Scientist: The target is an ACT domain-containing protein from Thermodesulfobacteriota, possibly just one domain of it.

Target sequence: MDNRFIMTAFGKDRPGITADVTKLLYENGCNLEETTMTLLADEFTVILLFSCKDEHIDDQLLMECRRLERDKGISAFVRPLAKKREPKKSGFTELVLHV

The starting design is a 94-residue minibinder: SAKNFFRVLLKASTRTLGELRRLLSKDDPEQVRLFKQTEGIADREAGTLQKMLDAKDENSAQFKADAATFFDLLLEFGTTAAAFMKAYEAALNN

This is the structural model for those sequences.
Amino acid sequence: MDNRFIMTAFGKDRPGITADVTKLLYENGCNLEETTMTLLADEFTVILLFSCKDEHIDDQLLMECRRLERDKGISAFVRPLAKKREPKKSGFTELVLHV
Amino acid sequence: SAKNFFRVLLKASTRTLGELRRLLSKDDPEQVRLFKQTEGIADREAGTLQKMLDAKDENSAQFKADAATFFDLLLEFGTTAAAFMKAYEAALNN
């Protein structure tokens, strides 16, 4: 039932990107599934996998991304994820990974 | 849930701290200082999360205050991690 999204955010000389972006998601009632931060040169890049229940959240997210760029110099790009994933078959065992 | 949101954030900070530890040159005093700062902030994130995990009501004023504290710490974490990376890159260029 929840709509899933991926966001990529980055900015020059913006060390607080993760806090700014994740606070925005939290305040909009989204649930965070995963986040990864990449530290390259003088930029942080953050990738977030998240879900939200609000059916109009797409429009709200676009507006918030525009505000991030205008007000904070954060380039943020969001797109929906495919709801369905190919089920993983039990052909590959944990033994390869943990033994 | 709100508790899960903050679990994911702490996991990300911990992963980032592990990456910084891998890059750290123990012979570079500035890198050591900044790494220890970043590590201390992550410890405070963990302490704040523990208080939030122990809470019975995610809508309480105390939970909301702890969430605000966590975001402040996350901002500090990003700032000190970035400073570490600048020191790391400066050492590579010299």

Where does it sit?

Colleague: Its first and third helices lie across the target's helix from Ile17 to Tyr26, the strand from Asn31 to Met37, and nearby loops. All structures here are computed, and every effect on binding is a judgment from a predicted interface, not a measurement.

Scientist: Take Phe71Asp with Ala82Asn, in the binder's third helix. Phe71 rests on the target's Thr22, Lys23 and Tyr26, and Ala82 on its Pro15 and Phe44.

Colleague: The pair is predicted to destabilize the complex severely, and the mutant has no reliable placement. Both edits put polar groups against largely nonpolar surfaces, which is probably costly, but their shares can't be separated.

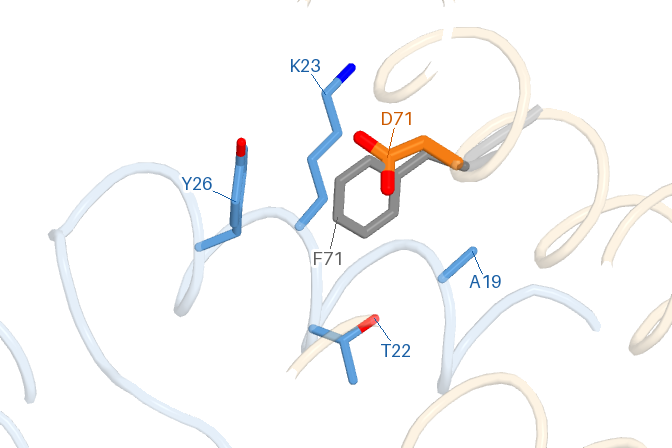
Phe71Asp, overlaid on the earlier design's pose near target Ala19, Thr22, Lys23 and Tyr26, with the old side chain gray, the new one orange and target residues blue. In every panel, a dashed line is a polar contact in that particular model; only those that persist from model to model count as bonds in the text.

Scientist: What about Ala12Glu in the first helix? The alanine only grazes the target's Thr35.

Colleague: The modelled interface improves, so Glu12 is carried forward. It lies along target Thr35 and Thr36 and hydrogen-bonds to the backbone of Met37, while the binder's Arg15 shifts its backbone bond from Thr35 to Met37. Glutamate seems long enough to reach an available backbone group on the strand.

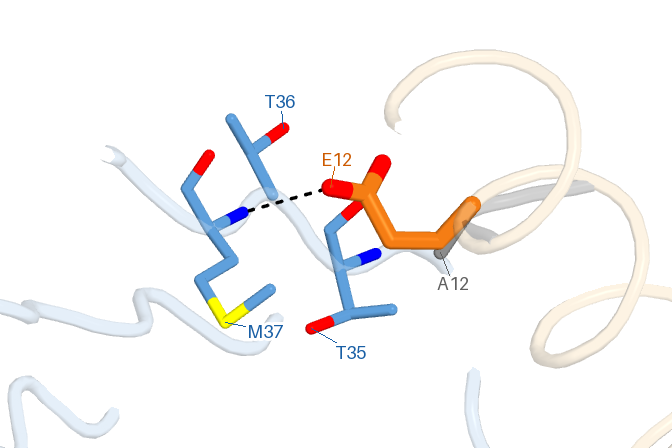
Ala12Glu beside target Thr35, Thr36 and Met37.

Scientist: Suppose Glu12Arg comes with Ala67Gln. Glu12 has that hold on the strand, and the binder's Ala67 touches target Tyr26.

Colleague: This is expected to be a much weaker binder, and its position on the target is uncertain. Arginine cannot accept a hydrogen bond as glutamate does, and glutamine may crowd Tyr26. Either could be responsible.

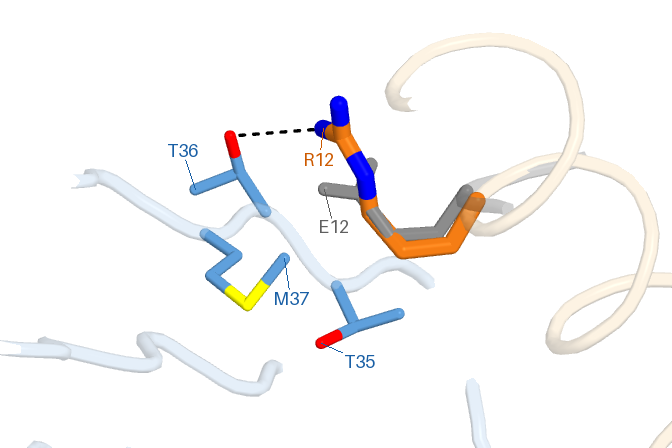
Glu12Arg with target Thr35, Thr36 and Met37.

Scientist: And Glu12Val with Glu89Asp? Glu12 again starts on the strand, while the binder's Glu89 touches target Ala41 and bonds to its backbone.

Colleague: The predicted effect is strongly negative. Val12 reaches only Thr35, and neither it nor Arg15 bonds to Met37. Asp89 loses Ala41 and sits near the target's Asp42, a like charge. Lost hydrogen bonds and repulsion may both contribute.

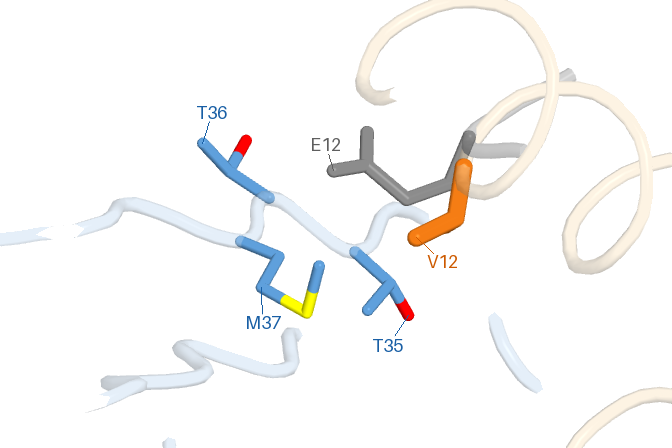
Glu12Val next to target Thr35, Thr36 and Met37.

Scientist: How does Asn4Arg fare? That binder asparagine just brushes the target's Asn31 and Leu32.

Colleague: It is predicted to destabilize the complex. Arg4 only skims Leu32 and Glu33 and forms no salt bridge with that glutamate. Such faint contacts don't explain the decline.

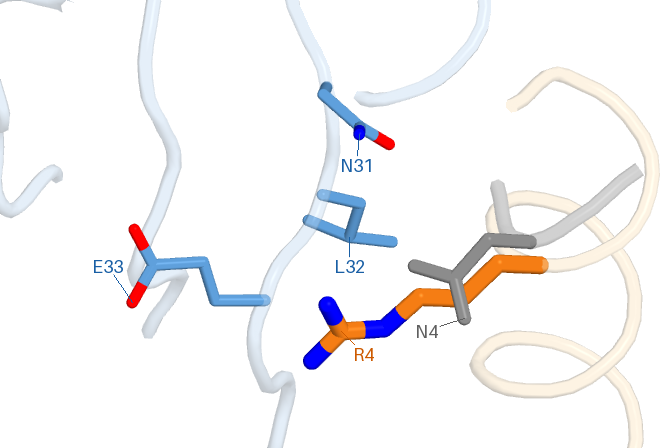
Asn4Arg near target Asn31, Leu32 and Glu33.

Scientist: Consider Leu74Trp with Thr79Met, in the third helix. Leu74 sits against target Thr18 and Ala19, and Thr79 lightly meets Pro15.

Colleague: The modelled interface deteriorates sharply, leaving no trustworthy arrangement to inspect. Tryptophan may be too bulky where leucine fits against the target's helix, though the methionine could also matter.

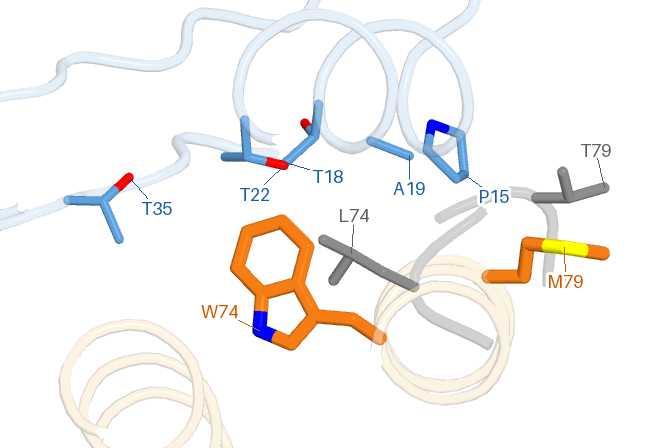
Leu74Trp and Thr79Met amid target Pro15, Thr18, Ala19, Thr22 and Thr35.

Scientist: What happens with Ala2Gly and Val8Ala? The binder's Ala2 is at the fringe of target Tyr26, and Val8 covers Leu32, Glu33 and Glu34.

Colleague: That mutant is expected to be a weaker binder. Gly2 makes no lasting contact, Ala8 keeps only Leu32, and the binder's Leu75 slips off Ala19. Thinner packing on the strand is a plausible cause, but glycine may also loosen the helix.

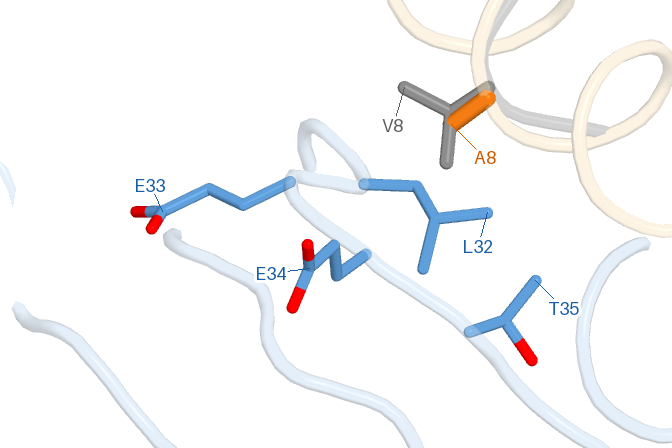
Val8Ala over target Leu32, Glu33, Glu34 and Thr35.

Scientist: Then Gly78Phe, in the third helix. The glycine hardly reaches the target's Pro15.

Colleague: Here the predicted effect is negative. The ring finds target Thr18 and Met37, but the binder's Leu75 loses Gly16 and Ala19. Filling this space with a rigid ring seems to push the neighboring helical turn away.

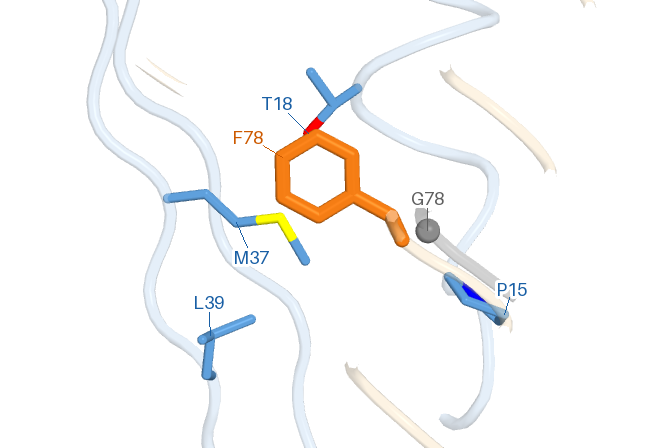
Gly78Phe among target Pro15, Thr18, Met37 and Leu39.

Scientist: What of Leu75Ile? The binder's leucine lies on target Gly16 and Ala19.

Colleague: The modelled interface deteriorates. Ile75 retains Ala19 but lets go of Gly16. Isoleucine branches closer to the backbone, so it probably spans this shallow surface less well.

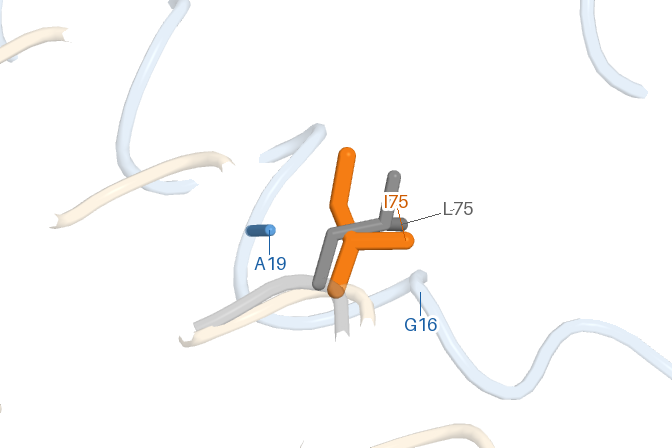
Leu75Ile facing target Gly16 and Ala19.

Scientist: Take Phe5Tyr with Glu89Ile. The binder's Phe5 nestles among target Thr22, Leu25, Tyr26, Cys30, Asn31 and Leu32, and Glu89 bonds to Ala41.

Colleague: Together they are predicted to destabilize the complex greatly. Tyr5 hydrogen-bonds to the backbone of Thr22 and Tyr26 but loses Leu25 and Cys30, and the binder's Val8 and Ala67 shed contacts too. Ile89 touches Ala41 without the bond. The hydroxyl may keep the ring from seating deeply, though neither edit is isolated.

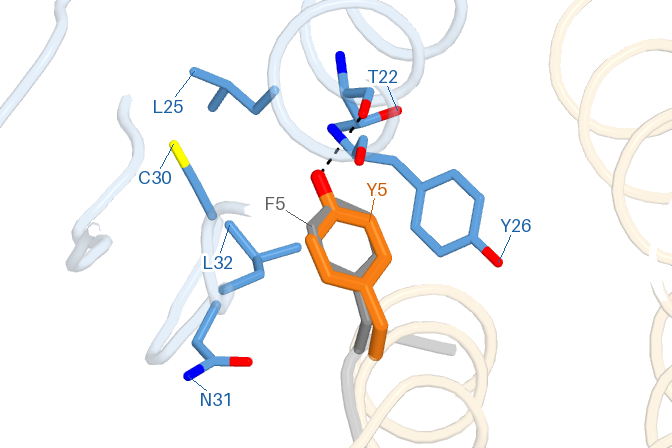
Phe5Tyr within target Thr22, Leu25, Tyr26, Cys30, Asn31 and Leu32.

Scientist: How about Leu75Tyr, replacing the leucine on target Gly16 and Ala19?

Colleague: This one is expected to be a stronger binder, and Tyr75 joins Glu12 in the best design so far. It touches the same residues, so the contacts alone don't explain the gain. A flat ring may cover these small residues more fully than leucine or isoleucine.

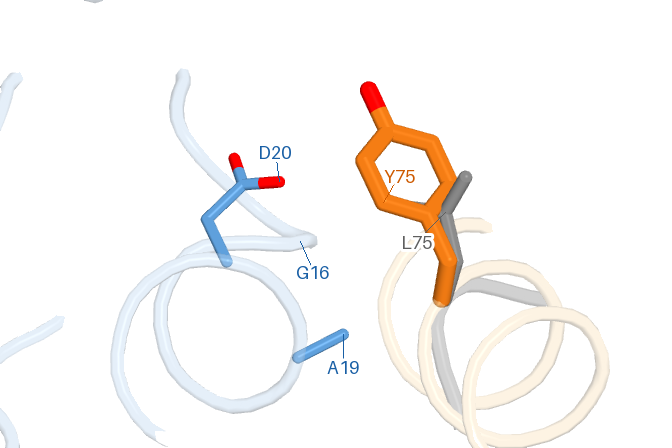
Leu75Tyr alongside target Gly16, Ala19 and Asp20.

Scientist: And Val8Tyr with Glu89Tyr? Val8 lies across target Leu32, Glu33 and Glu34, and Glu89 holds Ala41.

Colleague: The modelled interface deteriorates badly. Tyr8 makes only glancing contact with the strand, while the binder's Phe5 loses Cys30 and Glu12 loses Thr36. Tyr89 preserves both the packing and the backbone bond at Ala41. That points toward excess bulk at position 8, without proving it.

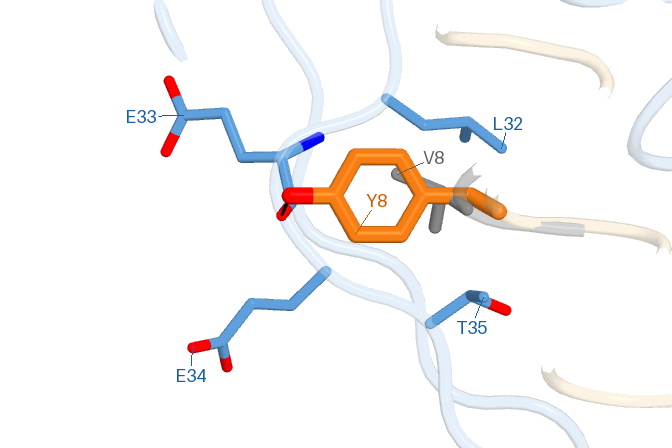
Val8Tyr by target Leu32, Glu33, Glu34 and Thr35.

Scientist: Suppose we combine Ala68Asn and Gly78Glu. The binder's Ala68 has no consistent target contact, and Gly78 just skims Pro15 and Phe44.

Colleague: The pair is predicted to stabilize the complex, and both are kept. Asn68 merely brushes target Lys23. Glu78 fits against Gly16, Thr18, Met37 and Phe44, hydrogen-bonding to the backbone of Ile17, Thr18 and Ala19 and to the Thr18 side chain. The binder's Glu89 loses its packing on Ala41.

Scientist: Why might an acid suit that spot?

Colleague: The first turn of a helix exposes backbone NH groups and a partial positive charge. Glutamate can cap them, as phenylalanine cannot. That probably drives the gain, although Asn68 could contribute.

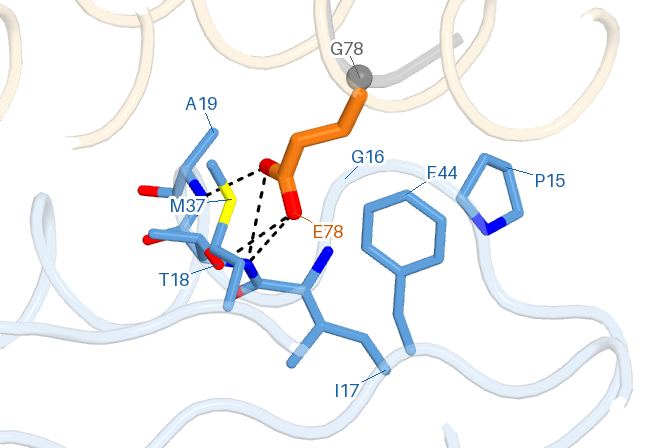
Gly78Glu with target Pro15, Gly16, Ile17, Thr18, Ala19, Met37 and Phe44.

Scientist: What does Phe71Tyr do? The binder's ring rests on target Thr22, Lys23 and Tyr26.

Colleague: Its predicted effect is strongly negative. Tyr71 bonds to the Thr22 backbone and reaches Ala19, but leaves Tyr26. The binder's Ala67 also loses Tyr26, Tyr75 loses Asp20, and Glu78 loses Met37, despite small gains elsewhere. Accommodating the hydroxyl seems to shift the packing, which fits a preference for a nonpolar ring here.

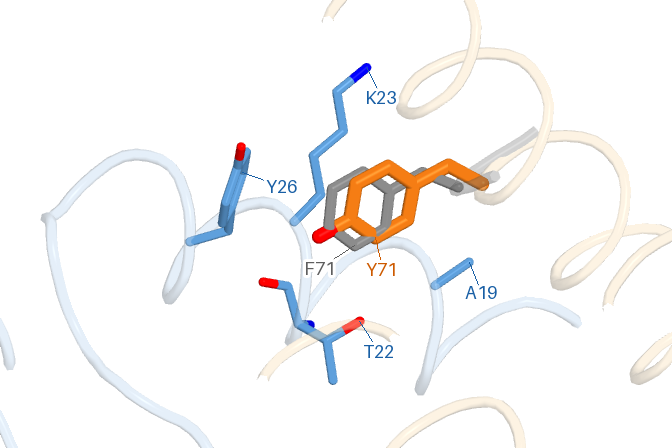
Phe71Tyr against target Ala19, Thr22, Lys23 and Tyr26.

Scientist: And Glu78Asp? The binder's glutamate caps target Ile17 to Ala19 and touches Gly16, Met37 and Phe44.

Colleague: The mutant is expected to be a weaker binder. Asp78 keeps only Gly16 and none of the hydrogen bonds, and a salt bridge gained between binder Lys86 and target Asp13 doesn't compensate. The charge is unchanged, so the glutamate's extra reach appears to matter.

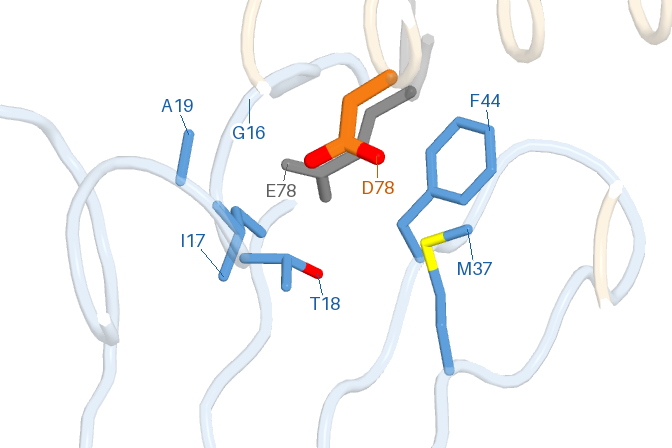
Glu78Asp near target Gly16, Ile17, Thr18, Ala19, Met37 and Phe44.

Scientist: What about Leu20Ile, in the first helix? That leucine now only grazes target Leu39.

Colleague: The predicted effect is about neutral, and leucine stays. Ile20 has no persistent contact with the target, but there was probably little to lose.

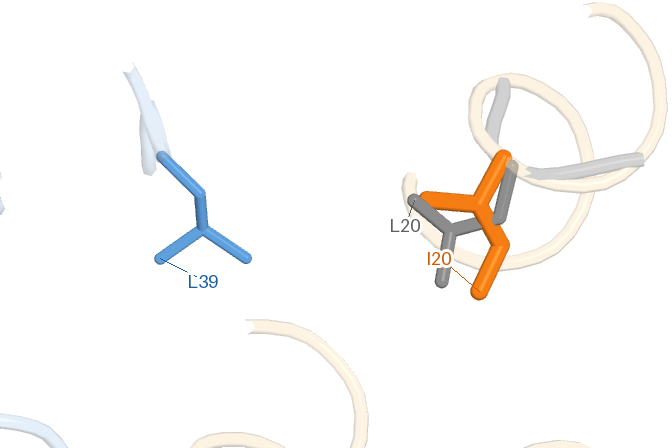
Leu20Ile near target Leu39.

Scientist: Which design is best overall?

Colleague: The one carrying Ala12Glu, Ala68Asn, Leu75Tyr and Gly78Glu. It is expected to be a much stronger binder than the start, and its interface is modelled with confidence.

Its sequence is: SAKNFFRVLLKESTRTLGELRRLLSKDDPEQVRLFKQTEGIADREAGTLQKMLDAKDENSAQFKADANTFFDLLYEFETTAAAFMKAYEAALNN

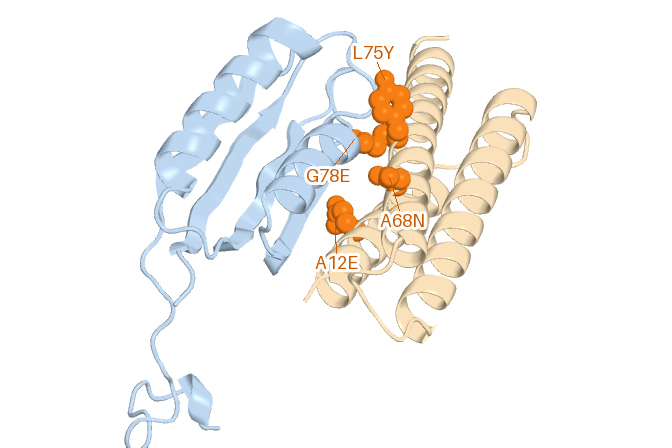
The whole final complex, with the target pale blue, the binder pale orange and side chains that differ from the start as orange spheres.

Scientist: So what does this target want from a binder?

Colleague: The predictions favor a nonpolar core with precisely placed hydrogen bond acceptors. In the binder, Phe5 and Phe71 cover the target surface around Thr22 and Tyr26, supported by Phe6, Leu9 and Ala67. Medium-sized Val8 fits the strand, Leu74 meets Thr18 and Ala19, and Tyr75 covers Gly16, Ala19 and Asp20. Glutamate at 12 reaches the Met37 backbone alongside Arg15, and glutamate at 78 caps the target's helix.

Scientist: And what should a design avoid?

Colleague: The single edits argue against tyrosine at 71, isoleucine at 75, phenylalanine or aspartate at 78, and arginine at 4. Paired edits suggest, less firmly, avoiding a hydroxyl at 5, much more or less bulk at 8, tryptophan at 74, and replacing Glu12. Above all, the predictions do not favor a new contact that comes at the cost of the packing around it.